# Fitting a minibinder to a bacterial helix-turn-helix protein

The target is a bacterial protein containing a helix-turn-helix domain. Its binding site is a patch of strands and loops, where a 93-residue minibinder docks with two helices and a loop.

Target sequence: MEIDKIIADNLKRIREQKNLSLSQLSEKTGLSKVMLSQLEKGGSNPTINNIWKIANALDISYTALLDSTGSSAAVIERAQLSPQSSEDGHYRVLCYYASSAERSFEWFQMELDANCGYISVGHRSRALEYLIVQSGVLQIETHGQRYILRSGDAISFQASEPHIYSNLGETIVLANIINYYPV

Starting binder: SEKEELFDLIYLLAELAYELREEGGDDNEKDAELLEQVAQKALERSNGRGSEDELEEYFEKAMKVLEKYDKDYEDVRRILRIIRRYLRERRRR

Computed backbone of the complex, before any changes:
Amino acid sequence: MEIDKIIADNLKRIREQKNLSLSQLSEKTGLSKVMLSQLEKGGSNPTINNIWKIANALDISYTALLDSTGSSAAVIERAQLSPQSSEDGHYRVLCYYASSAERSFEWFQMELDANCGYISVGHRSRALEYLIVQSGVLQIETHGQRYILRSGDAISFQASEPHIYSNLGETIVLANIINYYPV
Amino acid sequence: SEKEELFDLIYLLAELAYELREEGGDDNEKDAELLEQVAQKALERSNGRGSEDELEEYFEKAMKVLEKYDKDYEDVRRILRIIRRYLRERRRR
């Protein structure tokens, strides 16, 4: 995809997400409405300084305008994902969204086999984990306390220290995990 | 209960391994790896899997290593108490 089309799609999407008209963005950036309109049509490649003016006015990173992956809805097919497994194979995660410069979180689906557990040694970063159980019954031990979550239950906790998942039941546990990394 | 105490032990071992890695050094790294292996074997047993004999071997290794940390880490005494209780009760069976 050509860089001018990438910028055009991102500019239009982000401007509309922030509920700004072209006139309002022109006022915030100091760039003409005609120039901004041409940028959104993909008719030009703006200078580095113009990209910075737009990014600052939108309160986004410079690279957010250059990101080729964020312009439209995209289906992630589970069958296309490669699971990562624990050494014993009983704990698996599928990464739906990886963290990046433009995404302060990651999203996994975890699977934990019946009568199995997994010890997460913790993240060195100040990660917050948000977890919701889709099916099964999950025990989580964090900060010396044990919590039982049933289908539909959710928990959040500081994931920077060790935490333990246990499936004490007879069916697989499926859960979604979002790890958020504050800046 | 014995199962709940085993979960407490697993957490304490994992936490101590984390603390040793925070301190750094080659000896601490090796000891942290052993403690994590012990925690993993205990977790397998708490879920009804793995070998009791293998867990006991790992517990014996852990006790030897933990002697050097007894004064420096508050939880070591509790870890040793739980391990010794587990081994004593196993031998009565």

All structures and binding effects here are model predictions, not experimental findings. Each round makes substitutions in the binder and compares the result with the running best, initially the starting design.

## The two helices

Round 1. Should I prioritize Tyr11Phe with Arg21Glu?

Prediction: No, binding falls sharply. On helix 1, Tyr11 rests against the target's Glu141, His143, Gly144 and Ile164, while Arg21 has no lasting partner. The variant cannot be placed confidently on the target, so its contacts are unknown. Either the lost hydroxyl or the reversed charge could be responsible.

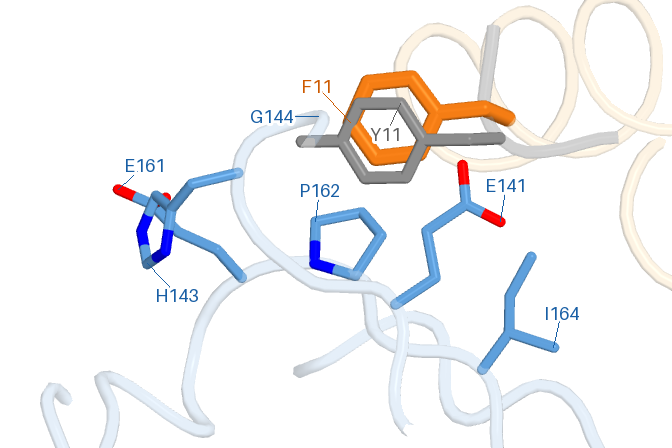
Tyr11Phe near the target's Glu141, His143 and Ile164, with the old side chain gray, the new one orange and target residues blue. Dashes in these pictures mark polar contacts in a single prediction; only those that persist from model to model count as bonds in the text.

Round 2. Is the Gln40Lys variant the better binder?

Prediction: No, it is comparable. Gln40, on helix 2, only brushes the target's Asp88 and Ile119. Lysine forms a salt bridge with the target's Glu87, but surface charge pairs compete with water and often add little. Gln40 stays.

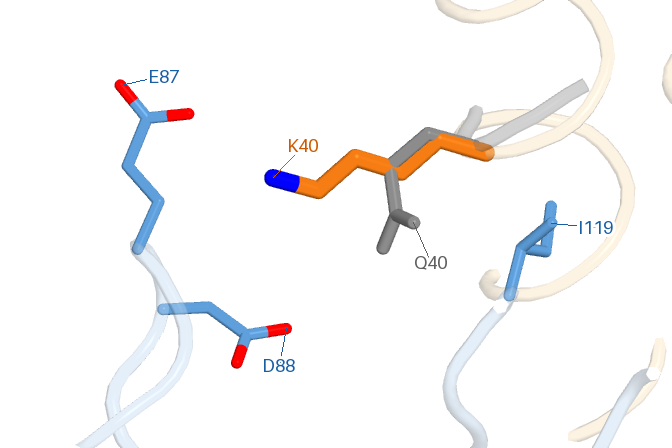
Gln40Lys with the target's Glu87, Asp88 and Ile119.

## Position 47 on helix 2

Round 3. What does Asn47Leu do to the strength of the complex?

Prediction: It strengthens it. Both side chains lie against the target's Asn115 and Cys116. Leucine is similar in size but nonpolar, so it probably covers this strand without the cost of stripping water from an amide. Leu47 joins the running best.

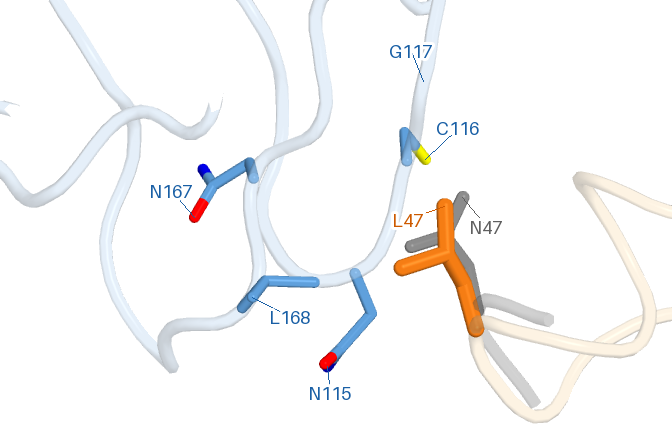
Asn47Leu beside the target's Asn115 and Cys116.

Round 4. True or false: with Leu47Ala, the binder no longer binds as well as the running best.

Prediction: True, it binds less well. Alanine still meets the target's Asn115 but loses Cys116, and the binder's Arg49 gives up a hydrogen bond to the target's His90. A methyl group seems too short here, and Leu47 stays.

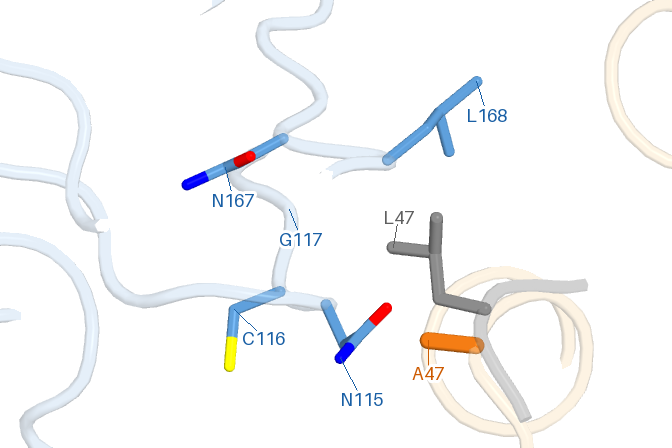
Leu47Ala beside the target's Asn115 and Cys116.

## Along helix 1

Round 5. Does Tyr11Ser with Tyr18Phe help or hurt?

Prediction: It hurts. Ser11 hydrogen-bonds to the target's Glu141 but loses tyrosine's broad packing and its hydrogen bond to the backbone of His143. Phe18 keeps the old ring's contacts with the target's Glu161 and Pro162. That points toward position 11, although neither substitution is tested alone. Both tyrosines stay.

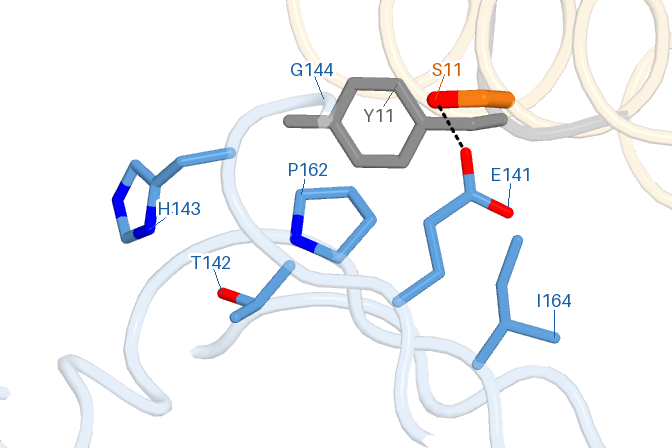
Tyr11Ser with the target's Glu141, His143, Gly144 and Ile164.

Round 6. Should I prioritize Ile10Thr with Glu22Lys?

Prediction: Yes, binding rises. Thr10, smaller and more polar, touches the target's Ile119 and Ile164 just as isoleucine does. Position 22 makes no stable contact either way, and the binder's Phe7 slips off the target's Leu168. These contacts do not explain the gain. Lysine might suit the site's acidic character from a distance, but the credit belongs to the pair, and both carry forward.

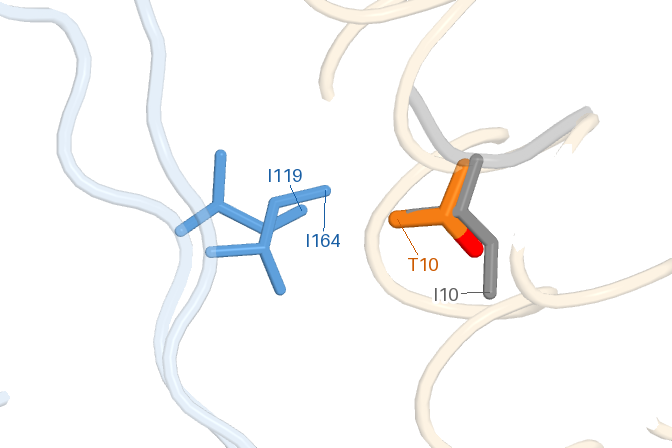
Ile10Thr facing the target's Ile119 and Ile164.

## The strand contacts and the binder's loop

Round 7. Is the variant with Ala39Tyr and Leu47Tyr the better binder?

Prediction: No, it is far worse. On helix 2, Ala39 only grazes the target's Ile119, whereas Tyr39 leans on Ile119 and Val121. Tyr47 keeps the target's Asn115 and Cys116, adds Gly117, and replaces packing against Ser166 with a hydrogen bond. However, the binder's Thr10 loses both its isoleucine partners. The bulky rings may shift how the helices sit, and neither is kept.

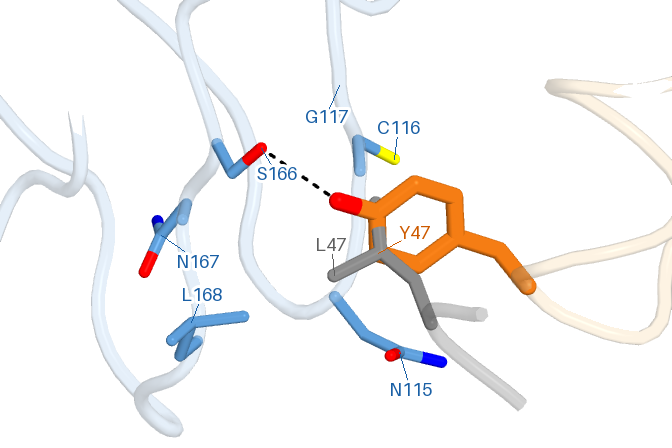
Leu47Tyr among the target's Asn115, Cys116, Gly117 and Ser166.

Round 8. What do Glu4Tyr and Arg49Leu do to the strength of the complex?

Prediction: They weaken it greatly. Early in helix 1, Tyr4 settles against the target's Arg146, which glutamate only skims. In the binder's loop, Leu49 loses arginine's contact with the target's Cys116 and hardly reaches Asn115. The binder's Tyr11 and Leu47 also lose some packing. The pair may disturb the fit at both ends, and it is dropped.

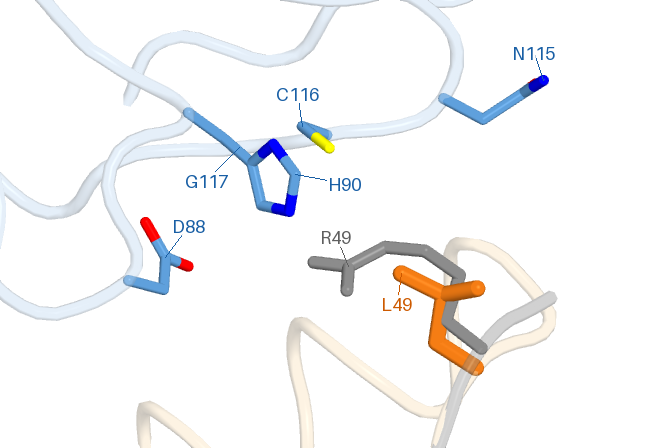
Arg49Leu near the target's Asn115 and Cys116.

Round 9. True or false: with Phe7Leu, the binder no longer binds as well as the running best.

Prediction: True, it binds much less well. Both residues sit on helix 1 against the target's Arg146. The binder's Glu4 gains a backbone hydrogen bond to that arginine, while Leu47 loses the target's Ser166. A flat aromatic ring can pair with arginine's charged group in a way leucine cannot, which may explain the drop. Phe7 stays.

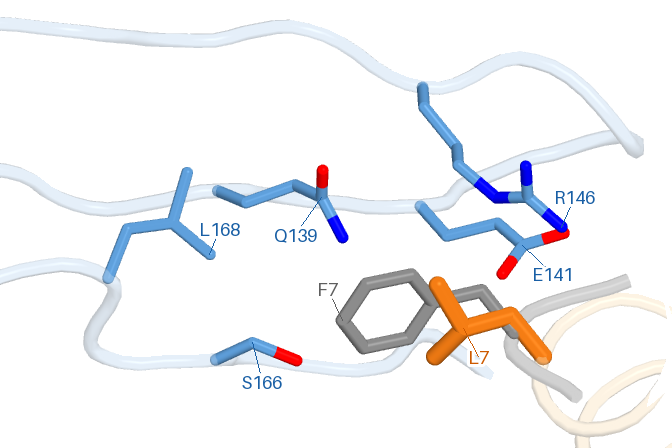
Phe7Leu near the target's Gln139, Arg146 and Leu168.

## Around the target's Pro162 and Ile164

Round 10. Does Glu15Leu help or hurt?

Prediction: It helps. Glu15, on helix 1, lies close to the target's Glu161, negative against negative. Leucine makes only light contact with Glu161 and Pro162, so relief from repulsion is the likely benefit. The binder's Ala14 also settles onto Pro162, though Tyr11 loses the target's Ile164. Leu15 enters the running best.

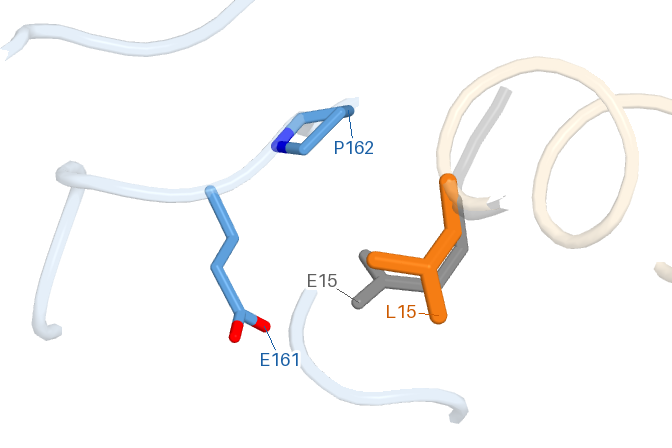
Glu15Leu next to the target's Glu161 and Pro162.

Round 11. Should I prioritize Leu43Phe?

Prediction: No, binding falls steeply. Leu43, on helix 2, nestles against the target's Gly117, Tyr118, Ile119 and Ile164. Phenylalanine meets the same residues, but the binder's Leu47 loses the target's Asn115 and Ser166. The larger ring may prop the helix away from the strands, and new contacts from the binder's Phe7 and Arg49 do not compensate. Leu43 stays.

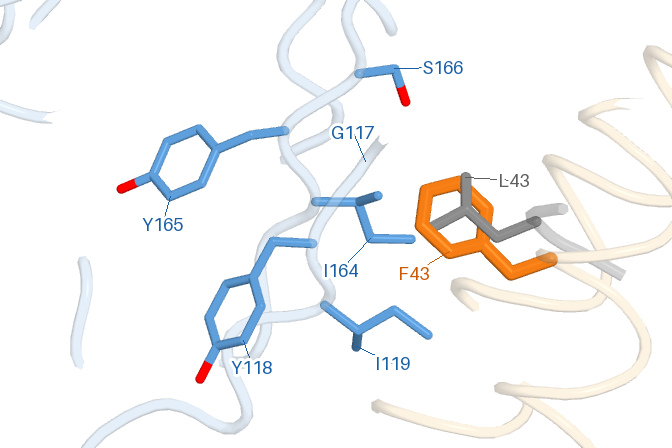
Leu43Phe against the target's Gly117, Tyr118, Ile119 and Ile164.

Round 12. Is the variant with Ala14Gly and Arg49Gln the better binder?

Prediction: No, it is much worse. Without alanine's methyl, position 14 nearly loses the target's Pro162, and glycine also tends to destabilize helices. In the loop, Gln49 trades the target's Cys116 for Asn115. Glycine is a plausible culprit, but the effects are not separated, and neither substitution is kept.

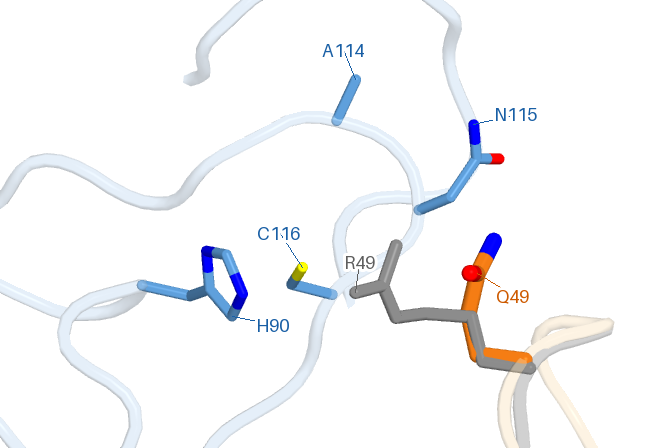
Arg49Gln near the target's Asn115 and Cys116.

## The rim and its neighbors

Round 13. What does Lys3Arg do to the strength of the complex?

Prediction: Nothing notable. Lys3, at the start of helix 1, has no consistent partner, and arginine just grazes the target's Leu168. With the charge unchanged and so little contact, there seems little to gain. Lys3 stays.

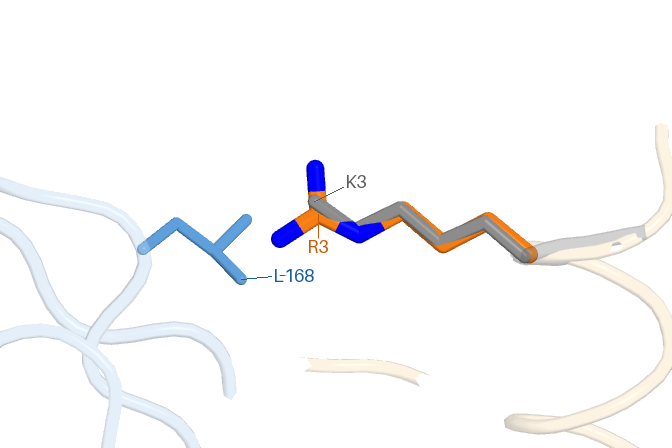
Lys3Arg near the target's Leu168, with the old binder laid onto the new pose.

Round 14. True or false: with Gln40Lys, the binder no longer binds as well as the current running best.

Prediction: False, it binds about as well. Like glutamine, lysine only brushes the target's Asp88 and Ile119. It also skims Glu87, without the salt bridge of round 2, which suggests that pairing is loose. Gln40 stays again.

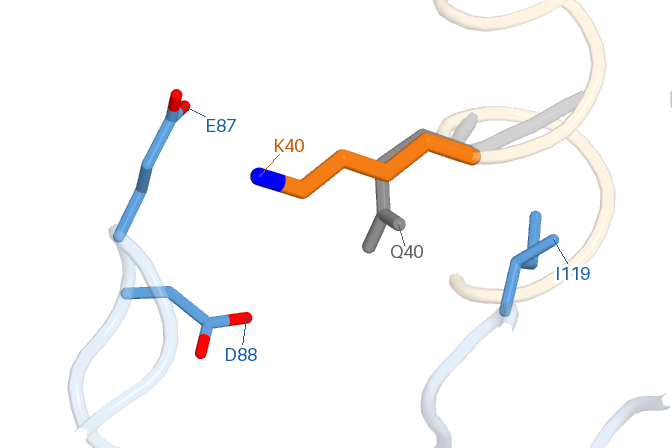
Gln40Lys near the target's Glu87, Asp88 and Ile119.

Round 15. Does Ala14Thr with Leu47Phe help or hurt?

Prediction: It hurts. Thr14 keeps the target's Pro162 and adds Ile119, while Phe47 extends leucine's contacts to the target's Gly117 and Leu168. Helix 1 gains other contacts too, but the binder's Leu43 loses the target's Ile164, and Arg49 loses Cys116. Extra bulk at either position may displace existing packing, and the pair is dropped.

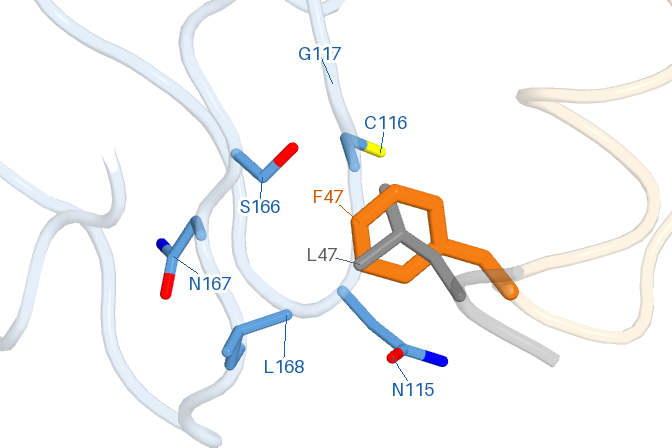
Leu47Phe among the target's Asn115, Cys116, Gly117, Ser166 and Leu168.

Round 16. Should I prioritize Arg49Asn?

Prediction: There is no particular reason to, as binding is essentially unchanged. Asparagine exchanges arginine's packing on the target's Cys116 for a hydrogen bond to the backbone of Asn115. Arginine thus looks replaceable, which casts some suspicion on the accompanying substitutions in rounds 8 and 12. Arg49 stays.

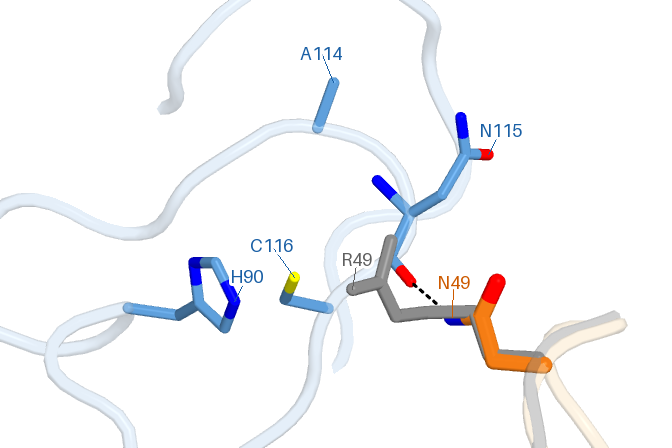
Arg49Asn beside the target's Asn115 and Cys116.

## What this target wants

The best design overall comes from round 10 and carries Ile10Thr, Glu15Leu, Glu22Lys and Asn47Leu. It is predicted to bind far better than the start, with a confidently modelled interface.

Final binder: SEKEELFDLTYLLALLAYELRKEGGDDNEKDAELLEQVAQKALERSLGRGSEDELEEYFEKAMKVLEKYDKDYEDVRRILRIIRRYLRERRRR

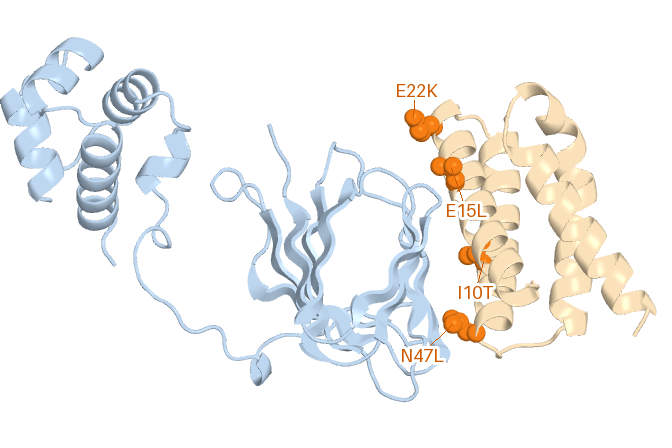
The final complex, with the target pale blue, the binder pale orange and side chains that differ from the start as orange spheres.

On helix 1, the predictions favor aromatic Phe7 against the target's Arg146, which also forms a salt bridge with the binder's Asp8. They favor an uncharged residue such as leucine at position 15, opposite the target's Glu161. With evidence only from paired substitutions, they support Thr10 together with Lys22, Tyr11 along the target's His143 and Gly144, and small Ala14 and aromatic Tyr18 by its Pro162.

On helix 2, they favor medium-sized nonpolar side chains: Leu43 over the target's Gly117 to Ile119, and Leu47 over its Asn115 and Cys116. Binder positions 3, 40 and 49 each tolerate another polar residue without predicted gain.

The predictions argue against leucine at position 7, glutamate at 15, phenylalanine at 43 and alanine at 47. Rings at 47 also fare badly, though only in pairs. Across these rounds, a close fit and less charge repulsion appear to matter more than adding contacts.